# Designing a minibinder against endosialidase

The target is endosialidase from Eubacteriales, possibly a single domain of it: MSIMYRRIKMSVINDLINIESDSLDFGNYELATKTKKDGIEYKGDIYKIKTFNEITKLEKNGMFVYESVPGTTVHGFRSSEEDVSFIVEGTETSSITLELEPETDYKIHIDDIYVGKNKTNLGGKLSISVDLEPGREVKVDVRKAFD

The starting binder is: MESFRIGKFLIEVSKYSAAGNIPFADPNIFVYEEIGPGKYKKLGNLVADADSPDDPNAKLPEEELDKKAREKAEAFVAKHQ

Predicted starting complex, target first:
């Protein structure tokens, strides 16, 4: 198990969420049953993860952070007041939703390529469609537009 | 989407996921603070745990979900008053 993981690069997060020095890894889209882990402390906040093949969802202090439909695995998740960045893997095209500032324009880069500018709704949500397939890691960067 | 107020706070509840009506999605609870006439500051998007204890892929009945959503909003507001 562990040797095969390291040789083929760990794509899913078997412990559902791992804490790195300045980022989070989370999600296991290979699970057949929705599985959750709560009470995970990171930099003074409490995280909760729910994940399986149909959805991956991350909460911080009981608040929405990330959701994908269908399920995904996320590496290097970093967020600030101005941007959110991560690497995502999954089996098919996925709808990814982030919690951002309401009614605000954000520039979106996929694999470092500018793909457009989207405005968040009244609730601060931004949804993007990301083309995923097995074995592909896709880099996502969502950054506040200052125009 | 249902809305109600607790003092200066406006609460809006959506029982759908951000991607739509997904049967296993948790209710979203949007909390705003009124900072002037018709002006609101978003405080957060709380999430109520909708999971049935009997079936991890099923949701609680709608009445119980509504109760959990209101309780979550009330607790959040109490910490901000």
């Amino acid at each position: 198990m562990s040797i095969m993981y390291r040789r083929i690069k760990m794509s899913v997060i078997n412990d559902l969420i791992n804490i790195e020095s300045d980022s989070l890894d989370f999600g296991n889209y290979e699970l057949a049953t929705k599985t959750k882990k709560d009470g995970i402390e990171y930099k003074g906040d409490i995280y909760k993860i729910k994940t399986f093949n149909e959805i991956t969802k991350l909460e911080k202090n009981g608040m929405f952070v990330y959701e994908s439909v269908p399920g995904t695995t996320v590496h290097g998740f970093r967020s600030s007041e101005e941007d959110v960045s991560f690497i995502v893997e999954g089996t098919e095209t996925s709808s990814i939703t982030l919690e951002l500032e309401p009614e605000t324009d954000y520039k979106i880069h996929i694999d470092d390529i500018y793909v457009g500018k989207n405005k968040t709704n009244l609730g601060g949500k931004l949804s993007i469609s990301v083309d995923l397939e097995p074995g592909r890691e896709v880099k996502v960067d969502v950054r506040k537009a200052f125009d | 989407m249902e809305s109600f107020r607790i003092g200066k706070f406006l609460i809006e509840v959506s029982k759908y996921s951000a991607a739509g009506n997904i049967p296993f999605a948790d209710p979203n609870i949007f909390v705003y603070e009124e900072i002037g006439p018709g002006k609101y500051k978003k405080l957060g998007n709380l999430v109520a745990d909708a999971d049935s204890p009997d079936d991890p892929n099923a949701k609680l009945p709608e009445e119980e979900l509504d109760k959990k959503a209101r309780e979550k909003a009330e607790a959040f507001v109490a910490k901000h008053q």

All structures and binding outcomes here come from prediction, and none from measurement.

## K to N at position 42, N to L at position 45

Suppose both substitutions enter the starting binder. What happens to its binding? It probably weakens sharply, so the parent sequence, the best design so far, stays.

Binder K42 forms a salt bridge with target E99, while binder N45 hydrogen-bonds to target K125 and the F64 backbone. The variant has no reliable placement, and neither substitution can be blamed alone.

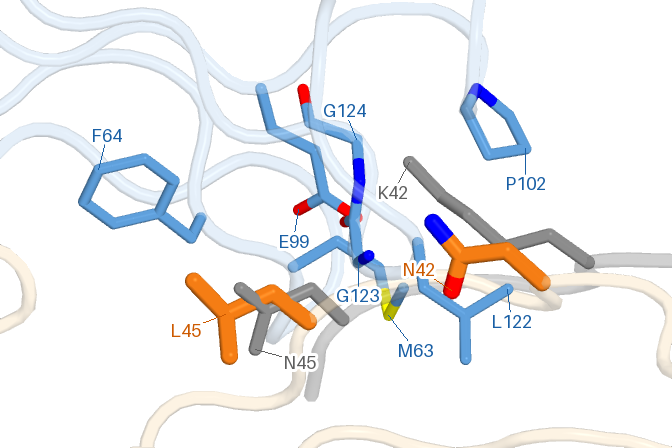
K to N at position 42 and N to L at position 45, with old side chains gray, new ones orange, and target residues including F64 and E99 blue. Each close-up shows one of several predicted models, with close polar atoms joined by dashes; some don't hold up in repeat predictions, and the text doesn't count them.

## S to A at position 17, N to Y at position 21

Does this pair leave predicted binding intact? Yes, and it improves it, so both carry forward.

Binder position 17 only grazes target E67, before and after, and position 21 makes no lasting contact. Elsewhere, binder D26 gains a salt bridge with target K57. The benefit may be indirect, as the local contacts do not explain it.

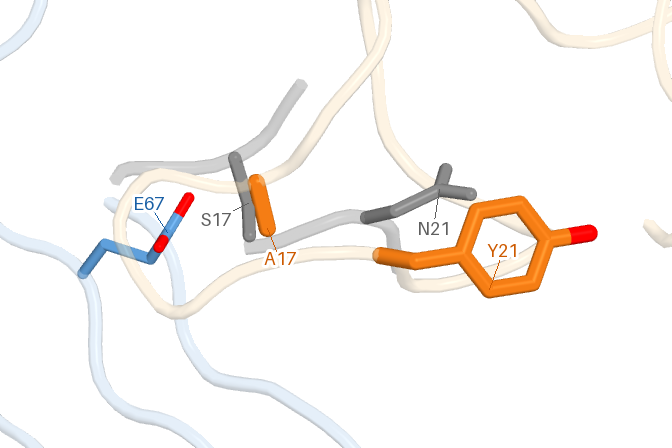
S to A at position 17 and N to Y at position 21, with target E67.

## I to W at position 22, D to H at position 26

How does this variant fare against the parent sequence? It is predicted to fare far worse.

Binder D26 pairs with target K50 and K57. Histidine gives up that negative charge, and tryptophan adds bulk to a loop that starts out against target V69. Either could explain why no convincing complex forms.

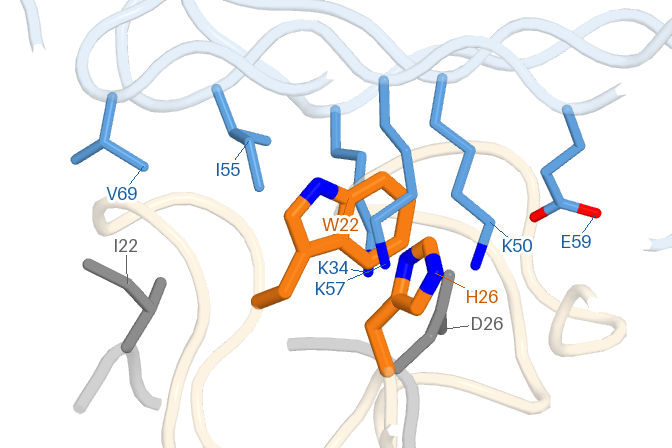
I to W at position 22 and D to H at position 26, overlaid on the earlier pose with target K50, K57 and V69.

## K to R at position 42, L to F at position 46, D to L at position 49

Suppose the binder takes all three. What happens? Binding likely weakens greatly.

Binder D49 forms salt bridges with target K36, K48 and K50, which leucine cannot do. That is a plausible reason the variant finds no dependable fit, though the larger strand residues facing target E99 and M63 may contribute.

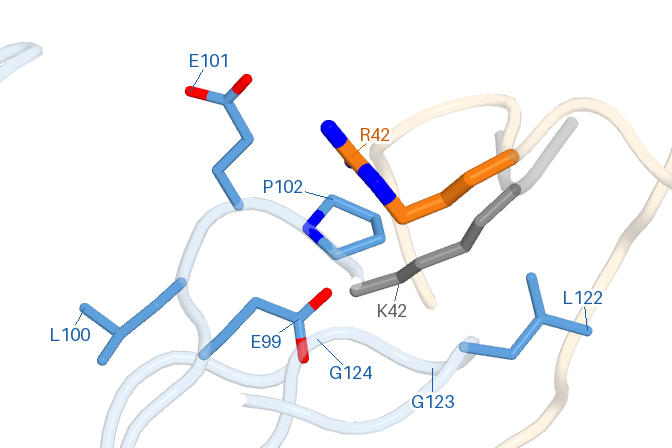
K to R at position 42, overlaid on the earlier pose near target E99 and P102.

## A to G at position 18, N to T at position 57, F to E at position 76

Does binding survive these substitutions? No, it is predicted to suffer badly.

Binder A18 rests against target F64 and T97, and glycine removes its methyl group while loosening the loop. Binder N57 and helix residue F76 only skim the target. The variant's placement is uncertain, as is the cause.

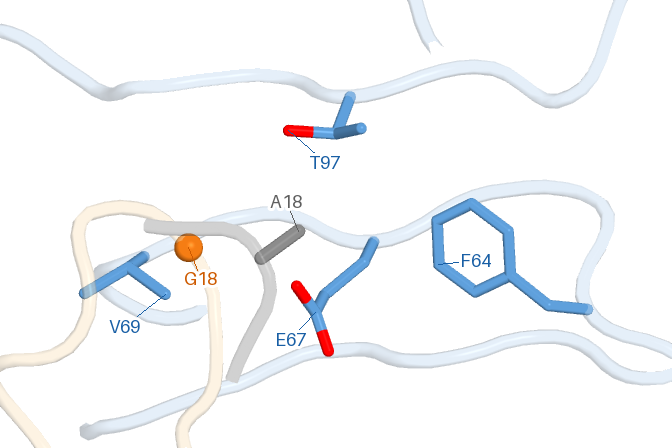
A to G at position 18, near target F64, E67 and T97.

## Y to M at position 32, K to F at position 42, N to L at position 57

How does this trio compare with the parent sequence? Its predicted binding is much worse.

In the parent sequence, Y32 lies against target L122 and K42 pairs with target E99. All three replacements remove polar groups, but without a trustworthy model of the complex their effects cannot be traced.

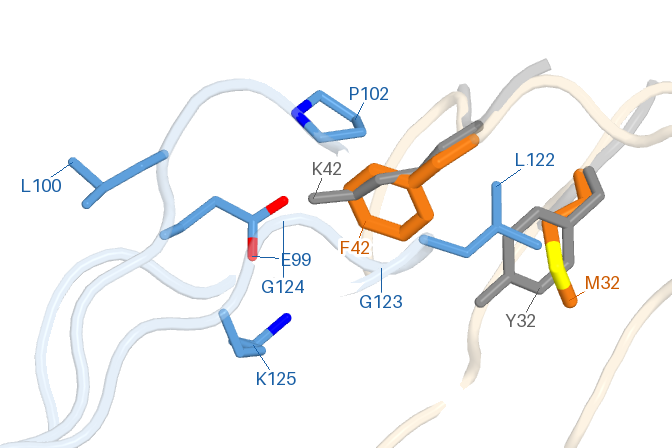
Y to M at position 32 and K to F at position 42, overlaid on the earlier pose near target E99 and L122.

## F to A at position 30, K to P at position 42

Suppose these strand residues change together. What happens to binding? Probably little at all, and the parent sequence stays.

Binder F30 only brushes target K125, leaving little to lose. P42 still touches target P102 but gives up the E99 salt bridge, while binder N45 gains hydrogen bonds to target E99 and G123. The bridge appears dispensable.

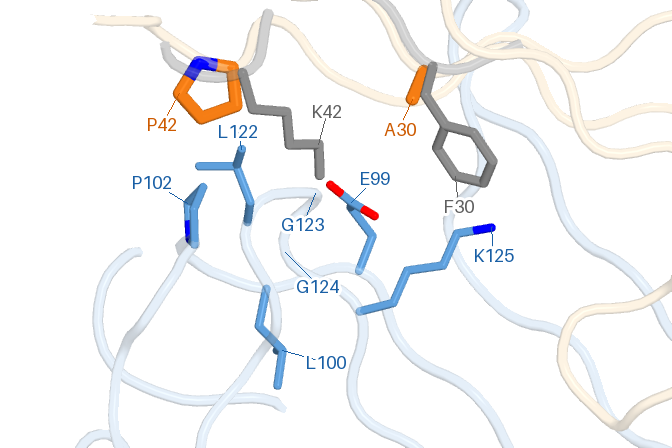
F to A at position 30 and K to P at position 42, with target E99, P102 and K125.

## N to P at position 45

Does proline here leave binding intact? No, it severely impairs predicted binding.

Binder N45 pairs backbone to backbone with target F64 and also hydrogen-bonds to target K125. Proline lacks both an amide hydrogen and a polar side chain, so it probably disrupts this strand pairing. No credible bound arrangement emerges.

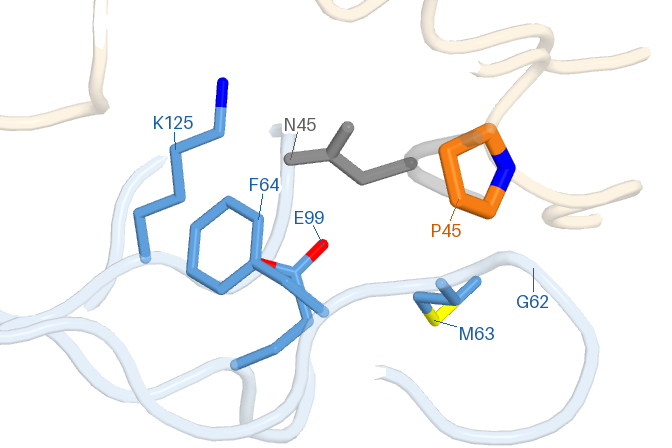
N to P at position 45, near target F64 and K125.

## Y to A at position 32, K to A at position 42

How does the double alanine variant fare? About equally in prediction, so the parent sequence is kept.

The binder loses Y32's contact with target L122 and the salt bridge to target E99. Binder F30 now settles against target L122 and G123, which may compensate. Again, lysine seems optional at position 42.

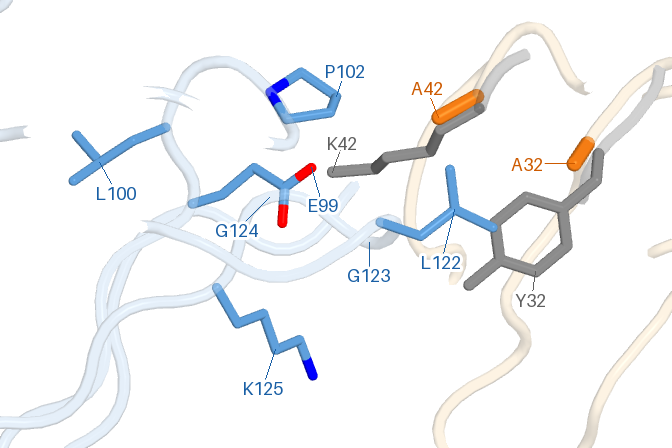
Y to A at position 32 and K to A at position 42, with target E99, P102 and L122.

## N to Q at position 57

Suppose glutamine enters this loop. What happens to binding? It likely improves greatly, and Q57 joins the parent sequence.

Binder N57 scarcely reaches target T33 and K34, whereas Q57 hydrogen-bonds to the K34 backbone. The extra methylene may let the amide meet that backbone more comfortably.

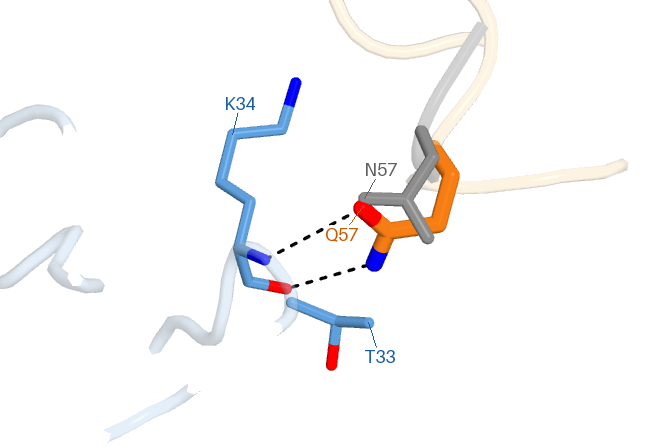
N to Q at position 57, beside target T33 and K34.

## G to A at position 44, A to V at position 58, H to Q at position 80

Do these substitutions preserve binding? Yes, they are predicted to improve it, and all three carry forward.

Binder G44 hardly meets target M63, while A44 packs against it. Positions 58 and 80 make no steady target contact in either form. The added methyl at 44 is a plausible contributor, but it is not tested alone.

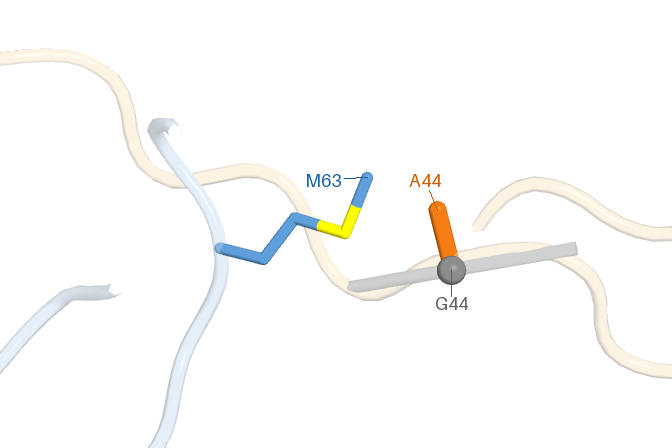
G to A at position 44, beside target M63.

## L to M at position 46

How does methionine fare against the parent sequence's leucine? It is predicted to fare worse.

Both contact target M63 from the binder's strand. Elsewhere, binder A18 loses its packing against target F64, and binder A19 its hydrogen bond to target E67. Branched leucine may seat the interface better than flexible methionine.

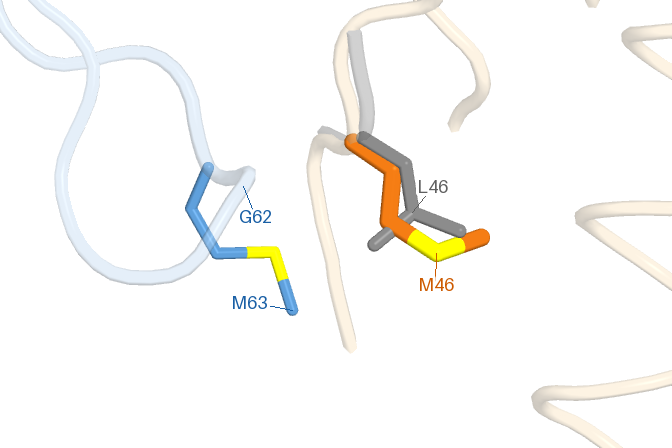
L to M at position 46, beside target G62 and M63.

## A to L at position 18, F to I at position 24, D to E at position 51

Suppose these loop substitutions are combined. What happens? Binding probably weakens a great deal.

Binder F24 lies across target K34, F52, E54 and I55, but I24 no longer reaches E54 or I55. L18 touches more of the target, and E51 keeps the salt bridges of D51. Lost aromatic packing or crowding at position 18 could be responsible.

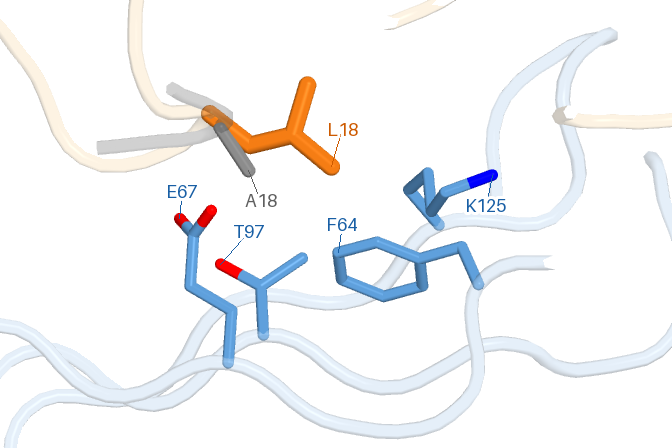
A to L at position 18, with target F64, E67, T97 and K125.

## A to S at position 17, Q to N at position 57, A to V at position 69

Is binding left intact here? No, it is predicted to weaken.

Binder position 17 still grazes target E67, and helix position 69 stays out of contact. N57 keeps the hydrogen bond to target K34's backbone, so that bond alone cannot explain glutamine's earlier advantage. The contacts leave this decline unexplained.

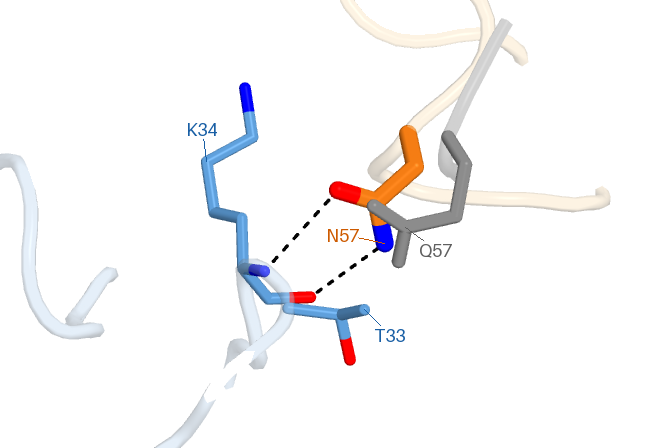
Q to N at position 57, beside target T33 and K34.

## F to W at position 30, K to D at position 42

How does this pair compare with the parent sequence? Its computed binding is far worse.

Binder W30, like F30, only brushes target K125. D42 places a negative charge beside target E99, where lysine offers a positive one. Since alanine and proline are tolerated here, repulsion is a likelier cause than the missing bridge, although tryptophan may contribute.

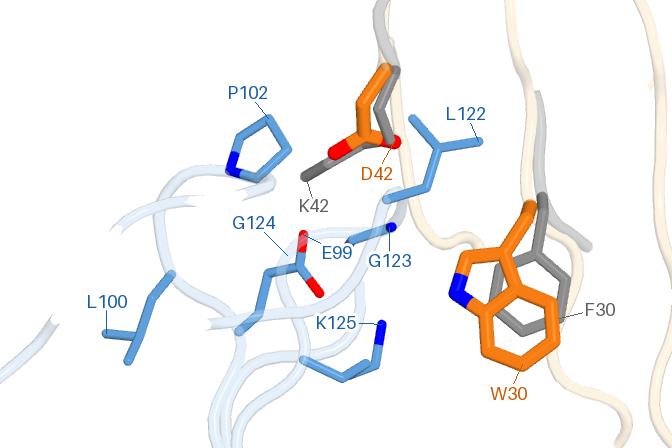
F to W at position 30 and K to D at position 42, with target E99 and K125.

## A to H at position 18, L to T at position 46, Q to Y at position 57

Suppose all three enter the binder. What happens to binding? It probably drops steeply.

Histidine may crowd target F64 and T97, threonine offers target M63 less nonpolar surface, and tyrosine replaces the amide that bonds to target K34. The variant cannot be placed reliably, so these remain possibilities.

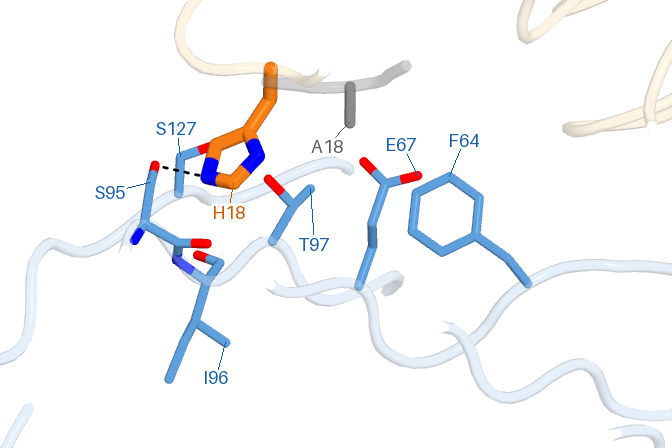
A to H at position 18, near target F64, E67 and T97.

## The resulting design and what the target wants

The best design comes from the round at positions 44, 58 and 80, and is predicted to bind far better than the start: MESFRIGKFLIEVSKYAAAGYIPFADPNIFVYEEIGPGKYKKLANLVADADSPDDPQVKLPEEELDKKAREKAEAFVAKQQ

It carries forward A17, Y21, A44, Q57, V58 and Q80.

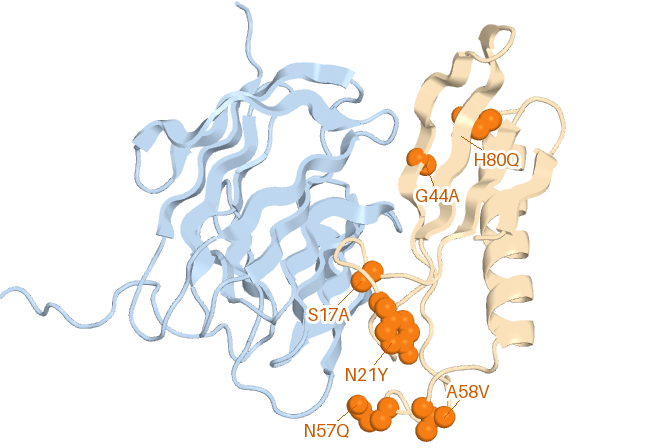
The final complex, with the target pale blue, the binder pale orange and the changed side chains as orange spheres.

The predictions favor a binder strand whose N45 and V47 pair with the backbone of target F64 and G62, while nonpolar A44 and L46 meet target M63. In the binder's loops, they favor acidic D26, D49 and D51 facing the target's lysines, small A18 against target F64 and T97, aromatic F24 across target F52 and I55, and glutamine at 57 beside target K34. Only positions 45, 46 and 57 are tested singly, so the other preferences are less certain.

They disfavor proline at binder position 45 and methionine at 46. More tentatively, they argue against removing the loop acids, resizing A18, or placing an acid at position 42 beside target E99.